# Mutating an antibody Fv against CcmA

The target is cell shape determination protein CcmA from Halalkalibacter.

Target sequence: MNMISTNGQEEDMVIECDTLLTGTFNGNLTVLPGAKLCLDALLHGDLYLKKNSIVTIQSTIVGNIYNEGARVELMGLVEGEMIEV

Starting Fv, numbered sequentially along each chain: VH: DVQLQESGPSLVKPSQTLSLTCSVTGDSIKRGAWSWIRKFPGNRLEYMGYVWNDTITFYNPSLKSRISITRDTSKNQYYLDLNSVTTEDTATYYCANNRLNYWGQGTLVTVSA VL: DIVLTQSPATLSVTPGNSVSLSCRASQSIEDGLHWYQQKSHESPRLLIKYADELESGIPSRFRGRGRGTRFRLSINSVETEDFGMYFCQQGYTLPLTFGGGTKLEIK

Computed backbone of the complex, before any changes:
Amino acid sequence: MNMISTNGQEEDMVIECDTLLTGTFNGNLTVLPGAKLCLDALLHGDLYLKKNSIVTIQSTIVGNIYNEGARVELMGLVEGEMIEV
Amino acid sequence: DVQLQESGPSLVKPSQTLSLTCSVTGDSIKRGAWSWIRKFPGNRLEYMGYVWNDTITFYNPSLKSRISITRDTSKNQYYLDLNSVTTEDTATYYCANNRLNYWGQGTLVTVSA
Amino acid sequence: DIVLTQSPATLSVTPGNSVSLSCRASQSIEDGLHWYQQKSHESPRLLIKYADELESGIPSRFRGRGRGTRFRLSINSVETEDFGMYFCQQGYTLPLTFGGGTKLEIK
């Protein structure tokens, strides 16, 4: 399990394996098939979820979630929309 | 131009259910989360919860199982039900959008015997 | 729950002077701190989002700063329309929580 703590760097990231993300993330996230993301970070960006990915959201997403058939456990707030793609 | 407006009774007796309606114009309640917040006498604000769709809600644990937030997308309205009220539930109740940048005008609900 | 502590409780100022209001969080909330103004008989009005981003339509004399646990709202050259209550609110994690408020009043 990757444990990543970010401090607001502006870059996009691809989650390829089970990951815990904390802190502040400025950028878009993509979660690949088979990966699980525990998002405990304030996300200034959009979240792209591929088919057969899993995300647990424990803080706030400022942007949108683009969901291609992932399992989403929402325990936080999404200020944008959840869009099925 | 999103506008929200609370409506409902201004006086509720203890042990009854407080029921409020938020009417939304200028945006569809199908998009995003829609919130209720209350302000007690003495300027204490409490976030009560949100409804997102028919299955995704959040309720503040401080309200335990007394709270229910629902919506009717055909009327573009969402609702607050607060069961078993006491005088400590006397507050001004606000509805607000997901970003909390649009608020209703607020409605004072007094709980009194 | 994250506790937000605002100080001072009351701040008296002569119009034209500048003020700074403080909000302290019981744990890090990153930049997830928002500021609201509430005048008598009105709903809260969002001023600053995410610590330092000015909401559309808010005068530039309002400025926010901070990160982590310590945040400030500055009002440069206070105008008579600025008197009222000011609340901070954390939007980092649920339940969302508010500070106890600072009353800005005329000296």
């Amino acid at each position: 399990m990757n444990m990543i703590s970010t401090n607001g760097q502006e870059e996009d990231m691809v989650i390829e394996c089970d990951t815990l993300l904390t802190g502040t993330f400025n950028g878009n996230l993509t979660v690949l098939p088979g990966a699980k993301l525990c998002l405990d970070a304030l996300l200034h960006g959009d979240l792209y979820l591929k088919k057969n990915s899993i995300v647990t959201i424990q803080s706030t997403i400022v942007g949108n979630i683009y969901n291609e058939g992932a399992r989403v456990e929402l325990m936080g707030l999404v200020e944008g929309e959840m869009i099925e793609v | 131009d999103v506008q929200l407006q609370e409506s409902g009774p201004s006086l509720v007796k203890p042990s009854q259910t407080l029921s409020l309606t938020c009417s939304v114009t200028g945006d569809s309640i199908k998009r995003g989360a829609w919130s209720w917040i209350r302000k007690f006498p003495g300027n204490r604000l409490e976030y009560m919860g949100y409804v997102w769709n028919d299955t995704i809600t959040f309720y503040n644990p401080s309200l335990k199982s007394r709270i229910s937030i629902t919506r009717d997308t055909s009327k573009n309205q969402y609702y607050l039900d607060l069961n078993s009220v006491t005088t400590e539930d006397t507050a001004t109740y606000y509805c607000a959008n997901n970003r909390l940048n649009y608020w209703g005008q607020g409605t004072l609900v007094t709980v009194s015997a | 729950d994250i506790v937000l502590t605002q100080s001072p409780a009351t701040l008296s100022v002569t119009p034209g002077n500048s003020v700074s209001l403080s909000c302290r969080a019981s744990q890090s909330i990153e930049d997830g701190l928002h500021w609201y103004q509430q005048k008598s008989h009105e709903s809260p009005r969002l001023l600053i989002k995410y610590a330092d981003e000015l909401e559309s339509g808010i005068p530039s004399r309002f400025r926010g700063r901070g990160r982590g646990t310590r945040f400030r709202l500055s009002i440069n050259s206070v105008e008579t329309e600025d008197f009222g209550m000011y609340f901070c609110q954390q939007g980092y994690t649920l339940p969302l929580t508010f500070g106890g408020g600072t009353k800005l009043e005329i000296k």

Every structure and binding outcome here comes from computation, not from experimental measurement.

## Trial 1: VL Tyr92Leu

VL Tyr92 in CDR-L3 rests against target Leu42, and its backbone hydrogen-bonds to target Thr60. What does leucine do here?

Result: The mutation is predicted to be neutral, and the starting design remains the running best. Leucine keeps the same contacts, suggesting that the aromatic ring is dispensable.

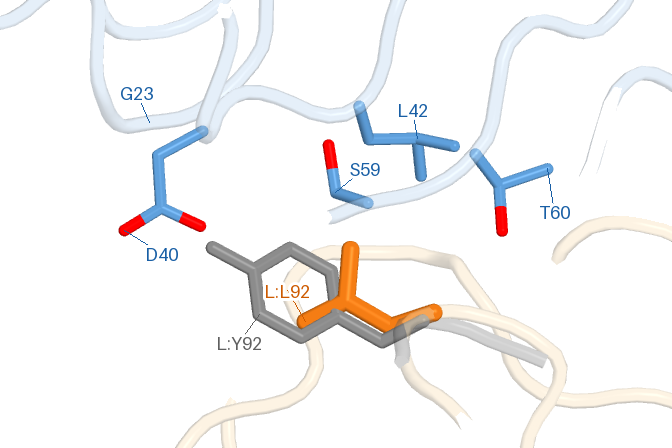
VL Tyr92Leu, with the old side chain in gray, the new in orange, and target residues including Leu42 and Thr60 in blue. Only one of the repeated predictions is pictured each time, with dashes for its possible hydrogen bonds; the description keeps to bonds found in a majority of the models.

## Trial 2: VL Gly32Ala

VL Gly32 in CDR-L1 only grazes target Leu42. Does adding a methyl group matter?

Result: Predicted binding is about the same, so glycine stays. Alanine packs against target Leu42 and the VL Tyr92 backbone gains a hydrogen bond to target Ser59, without evident benefit.

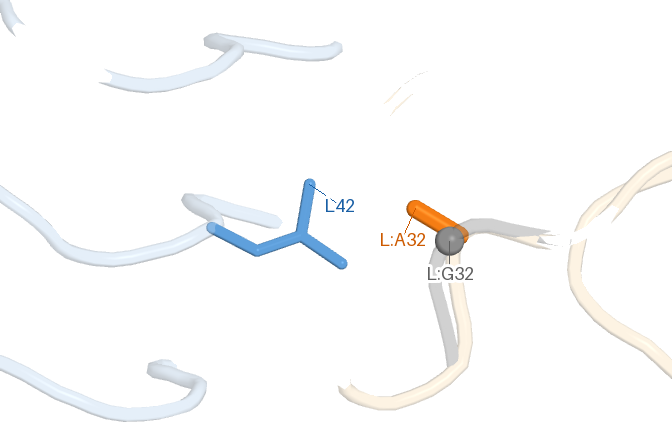
VL Gly32Ala beside target Leu42.

## Trial 3: VH Trp52Leu

VH Trp52 in CDR-H2 lies across target Leu74, Val78, Glu81 and Met82. How does a smaller hydrophobic residue fare?

Result: It outperforms in silico and joins the running best. Leucine keeps only the contact with target Met82, which VH Ile56 now also touches. Losing the bulky indole may let the loop settle more comfortably.

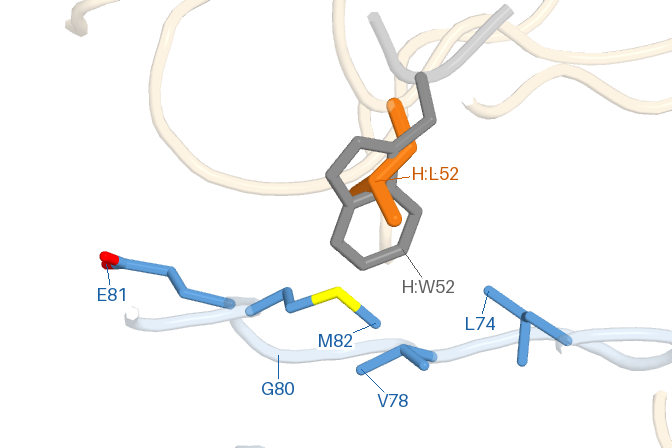
VH Trp52Leu among target Leu74, Val78, Glu81 and Met82.

## Trial 4: VH Ala33Gln

VH Ala33 in CDR-H1 lightly brushes target Leu77 and Val78. What follows from a longer, polar side chain?

Result: The variant is a far poorer predicted binder and is dropped. Glutamine hydrogen-bonds to the target backbone at Gly76 and Val78 and contacts Leu77, but VH Tyr50, Ile56 and Arg99 each lose an interaction. It probably crowds the interface.

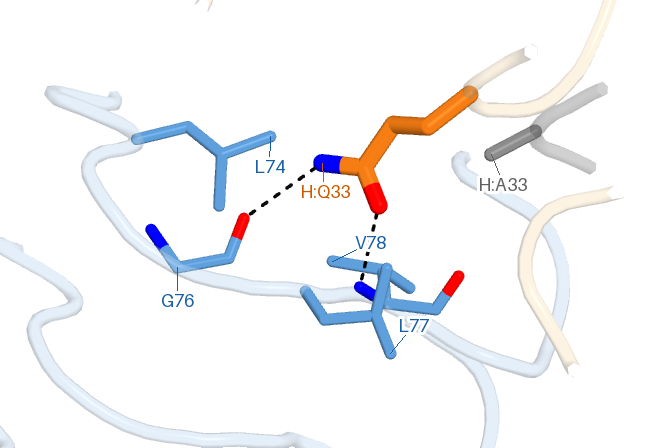
VH Ala33Gln near target Gly76, Leu77 and Val78.

## Trial 5: VL Asp31Asn

VL Asp31 in CDR-L1 touches and hydrogen-bonds to target His44. What happens with its uncharged counterpart?

Result: Binding is predicted to weaken, so aspartate stays. Asparagine keeps the hydrogen bond but loses the packing. A carboxylate may be the better partner for this histidine.

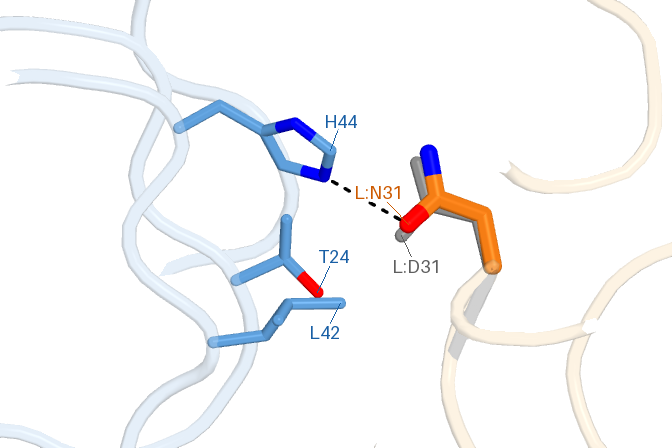
VL Asp31Asn with target Thr24, Leu42 and His44.

## Trial 6: VL Tyr92Glu

VL Tyr92 meets target Leu42 and forms backbone hydrogen bonds with target Thr60. How is a negative charge received?

Result: The variant is far less likely to bind, by the model, and is discarded. No reliable pose emerges. Repulsion from nearby target Asp40 and a poor match to hydrophobic Leu42 are plausible causes.

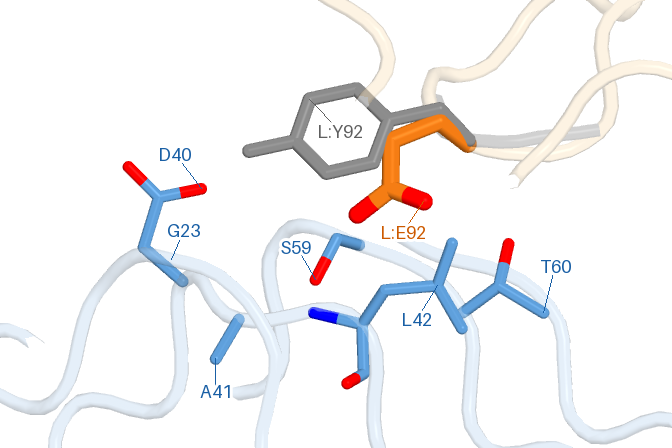
VL Tyr92Glu laid onto the earlier design's pose, near target Asp40, Leu42 and Thr60.

## Trial 7: VL Tyr92Arg

What if VL Tyr92, still contacting target Leu42 and Thr60, gives way to a positively charged residue?

Result: This design is predicted to bind more tightly and becomes the running best. Arginine preserves those contacts, forms a salt bridge with target Asp40 and hydrogen-bonds to its backbone. Its hydrocarbon stem seems to replace the ring while its tip complements the acid.

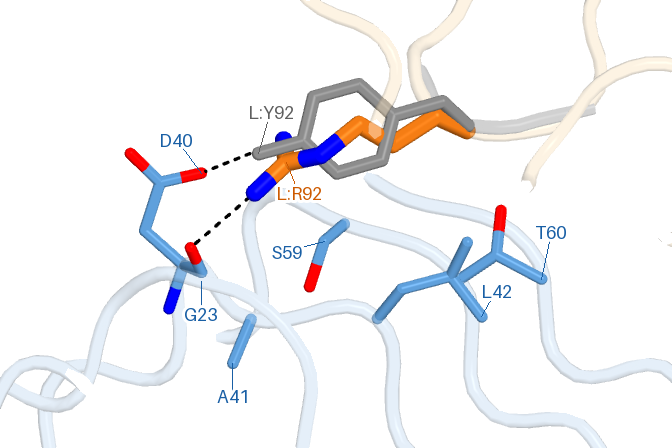
VL Tyr92Arg with target Asp40, Leu42 and Thr60.

## Trial 8: VL Asp31Glu

VL Asp31 hydrogen-bonds to target His44. Does lengthening the acid change anything?

Result: The predicted effect is neutral, and aspartate is retained. Glutamate keeps that bond, adds one to target Thr24, and packs against Thr24 and Leu42. Taken with the asparagine trial, this suggests that charge matters more than reach.

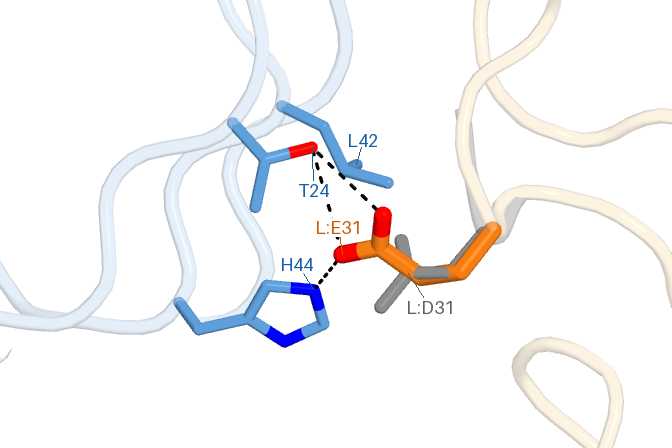
VL Asp31Glu beside target Thr24, Leu42 and His44.

## Trial 9: VL Arg92Asn

VL Arg92 pairs with target Asp40 and contacts Leu42 and Thr60. How does a short amide compare?

Result: It underperforms badly in silico, so arginine stays. The model cannot place this variant with confidence. Asparagine lacks the charge and presumably also the nonpolar surface that tyrosine, leucine and arginine offer target Leu42.

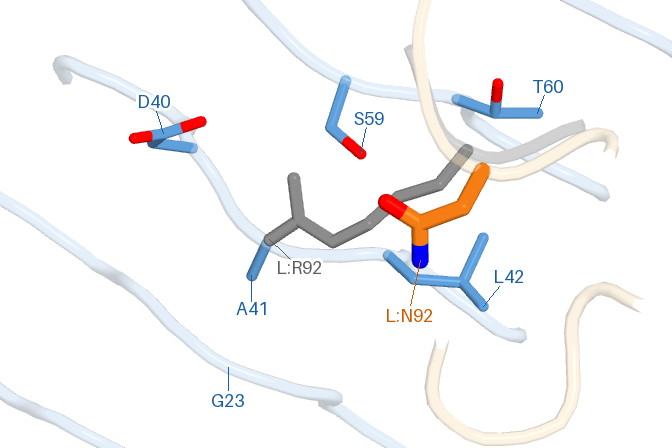
VL Arg92Asn near target Asp40, Leu42 and Thr60.

## Trial 10: VH Tyr50Gln

VH Tyr50 in CDR-H2 leans on target Leu77 and hydrogen-bonds to the target Gly76 backbone. What does a flexible polar residue do?

Result: The mutation is predicted to be strongly deleterious and is rejected. Glutamine hardly reaches either partner, and VH Ile56 and Arg99 lose contacts, though VL Arg92 and Leu94 gain some. The rigid ring probably spans a gap that glutamine cannot.

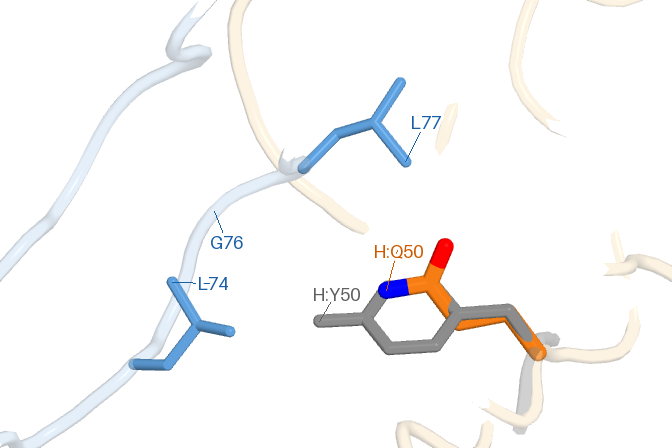
VH Tyr50Gln with target Gly76 and Leu77.

## Trial 11: VL Tyr50Lys

VL Tyr50 in CDR-L2 sits against target Leu42, His44 and Val62 and hydrogen-bonds to Glu79. How does lysine fare beside that acid?

Result: Much weaker binding is predicted, and tyrosine remains. The Fv adopts a different pose, with lysine touching target Glu81 and bonding to the Gly80 backbone. The ring's broad packing likely anchors the original arrangement.

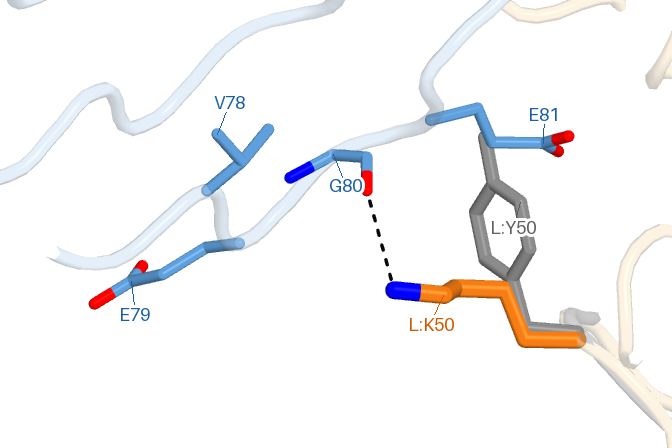
VL Tyr50Lys, with the old binder laid onto the new pose, near target Glu79, Gly80 and Glu81.

## Trial 12: VH Tyr50Leu

VH Tyr50 engages both target Leu77 and the Gly76 backbone. What happens with a purely hydrophobic replacement?

Result: By the model, the variant is much less likely to bind, and it is set aside. There is no dependable pose to inspect, but leucine's shorter reach and missing hydroxyl could both contribute.

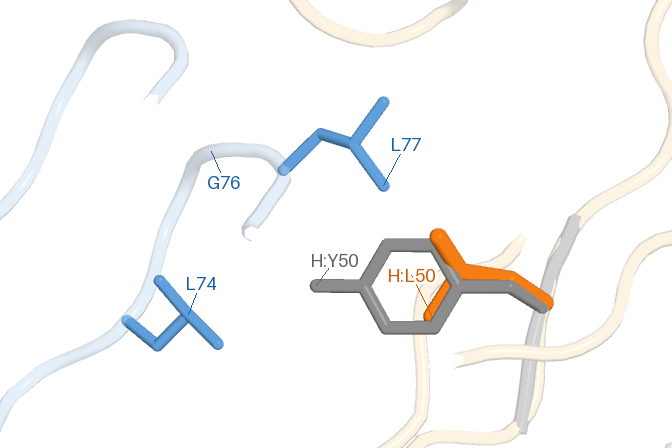
VH Tyr50Leu laid onto the earlier design's pose, beside target Gly76 and Leu77.

## Trial 13: VH Gly32Lys

VH Gly32 in CDR-H1 makes only glancing contact with target Gly80 and Glu81. What does a long, basic side chain do?

Result: The mutation is predicted to be beneficial and is carried forward. Lysine lies against target Glu81 and forms a salt bridge, the likely source of the gain. VH Arg31 adds a backbone hydrogen bond with target Met82 and contact with Ile83, while the VL Arg92 backbone bonds to target Ser59.

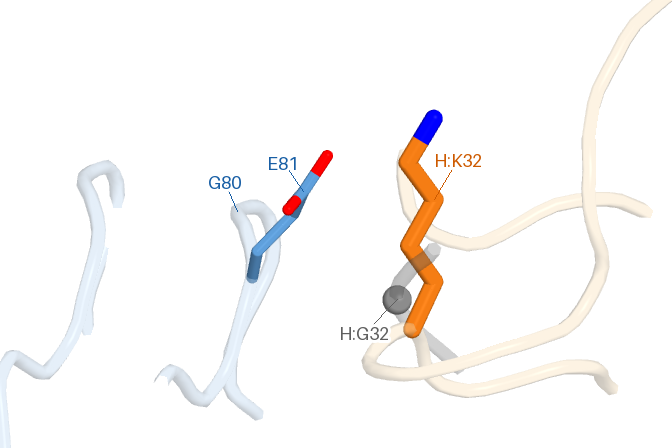
VH Gly32Lys with target Gly80 and Glu81.

## Trial 14: VL Gly32Trp

VL Gly32 scarcely meets target Leu42. What is the effect of a large aromatic residue?

Result: This is a much poorer predicted binder, so glycine is kept. Tryptophan contacts target Ala41, Leu42, Ser59 and Thr60. However, VL Asp31 and Arg67 lose their hydrogen bonds to target His44 and Thr24, and VL Tyr50 loses packing with target Glu79. Unlike alanine, it may wedge the surfaces apart.

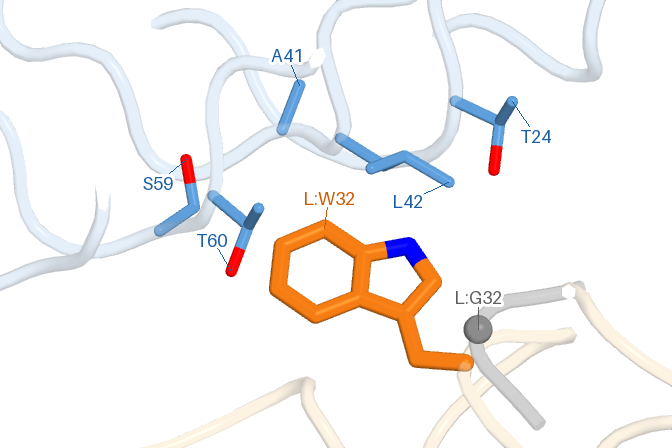
VL Gly32Trp among target Ala41, Leu42, Ser59 and Thr60.

## Trial 15: VH Leu52Ile

VH Leu52 touches target Met82. Does moving its branch point matter?

Result: The designs perform alike in silico, and leucine stays. Isoleucine holds the same contact, while VH Arg31 gains packing with target Met82 and VL Leu96 with target Leu77. Either medium-sized aliphatic residue appears to fit.

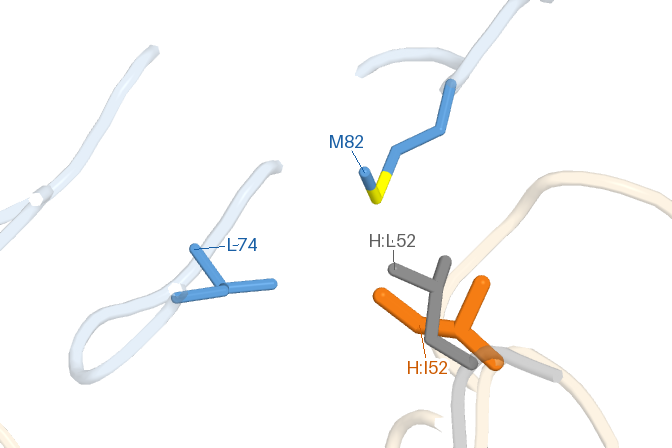
VH Leu52Ile beside target Leu74 and Met82.

## Trial 16: VH Arg99Asn

VH Arg99 in CDR-H3 forms a salt bridge with target Glu79, packs against it, and hydrogen-bonds to the target Val62 backbone. How does asparagine compare?

Result: It is predicted to bind more weakly and is not adopted. Only the packing survives, suggesting that arginine's charge and reach are useful here.

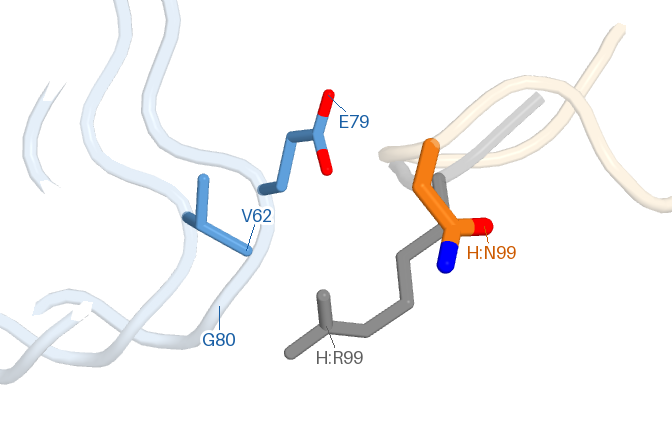
VH Arg99Asn with target Val62 and Glu79.

## Trial 17: VH Tyr50Arg

What happens when arginine replaces VH Tyr50 against target Gly76 and Leu77?

Result: The variant underperforms in silico, leaving tyrosine in place. Arginine keeps the bond to the target Gly76 backbone but loses the Leu77 packing, and VL Glu30 and Arg92 also lose contacts. The hydrogen bond alone seems insufficient.

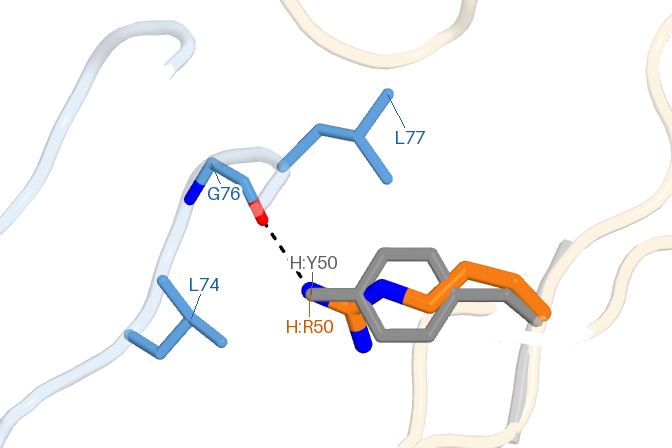
VH Tyr50Arg near target Gly76 and Leu77.

## Trial 18: VH Ile56Tyr

VH Ile56 in CDR-H2 rests on target Met82. What does a phenol ring change?

Result: The mutation is predicted to be neutral and is not kept. Tyrosine contacts target Val72, Leu74 and Met82 and hydrogen-bonds to the Val72 backbone. VL Arg92 gains a bond to target Gly23, but other contacts lost by VL Arg92 and Tyr50 may offset these additions.

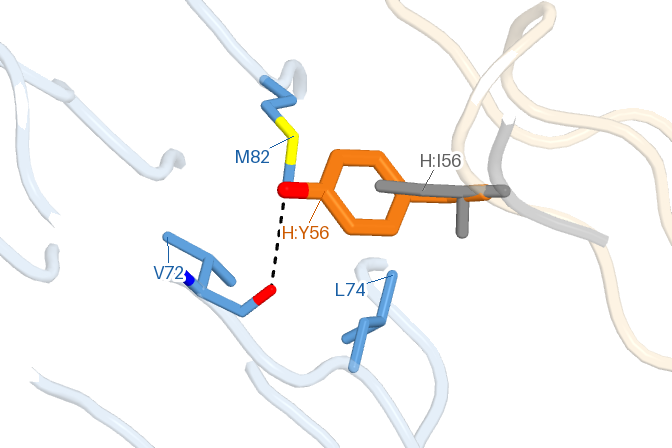
VH Ile56Tyr with target Val72, Leu74 and Met82.

## Which design comes out best?

VH Gly32Lys + VH Trp52Leu + VL Tyr92Arg is the overall best, a far better predicted binder than the start, with a confidently modelled interface.

Final sequence: VH: DVQLQESGPSLVKPSQTLSLTCSVTGDSIKRKAWSWIRKFPGNRLEYMGYVLNDTITFYNPSLKSRISITRDTSKNQYYLDLNSVTTEDTATYYCANNRLNYWGQGTLVTVSA VL: DIVLTQSPATLSVTPGNSVSLSCRASQSIEDGLHWYQQKSHESPRLLIKYADELESGIPSRFRGRGRGTRFRLSINSVETEDFGMYFCQQGRTLPLTFGGGTKLEIK

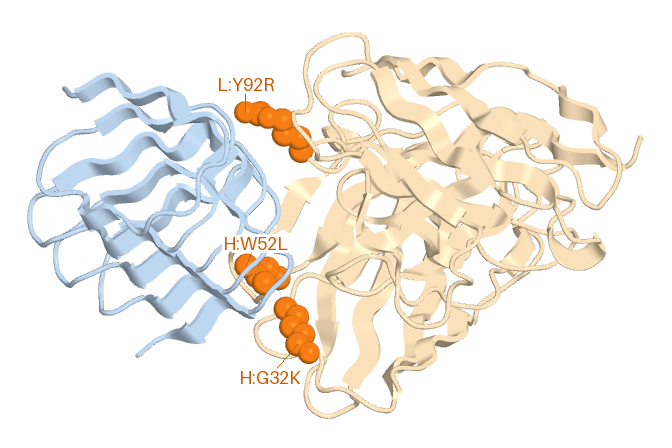
The final complex, with the target in pale blue, the binder in pale orange and the mutated side chains as orange spheres.

## What does this target want from a binder?

The predictions favor long, basic side chains facing the target's acids: VL Arg92 at target Asp40, VH Arg99 at target Glu79, and VH Arg31 and Lys32 at target Glu81. Target His44 appears to prefer an acid at VL position 31.

They also favor tyrosine at position 50 of both chains, where it combines packing with a hydrogen bond, and leucine or isoleucine at VH position 52 against target Met82.

The modelled changes to avoid are replacing either tyrosine, putting glutamate or asparagine at VL position 92, and crowding small sites, as with glutamine at VH position 33 or tryptophan at VL position 32. New contacts seem to help little when they displace existing ones.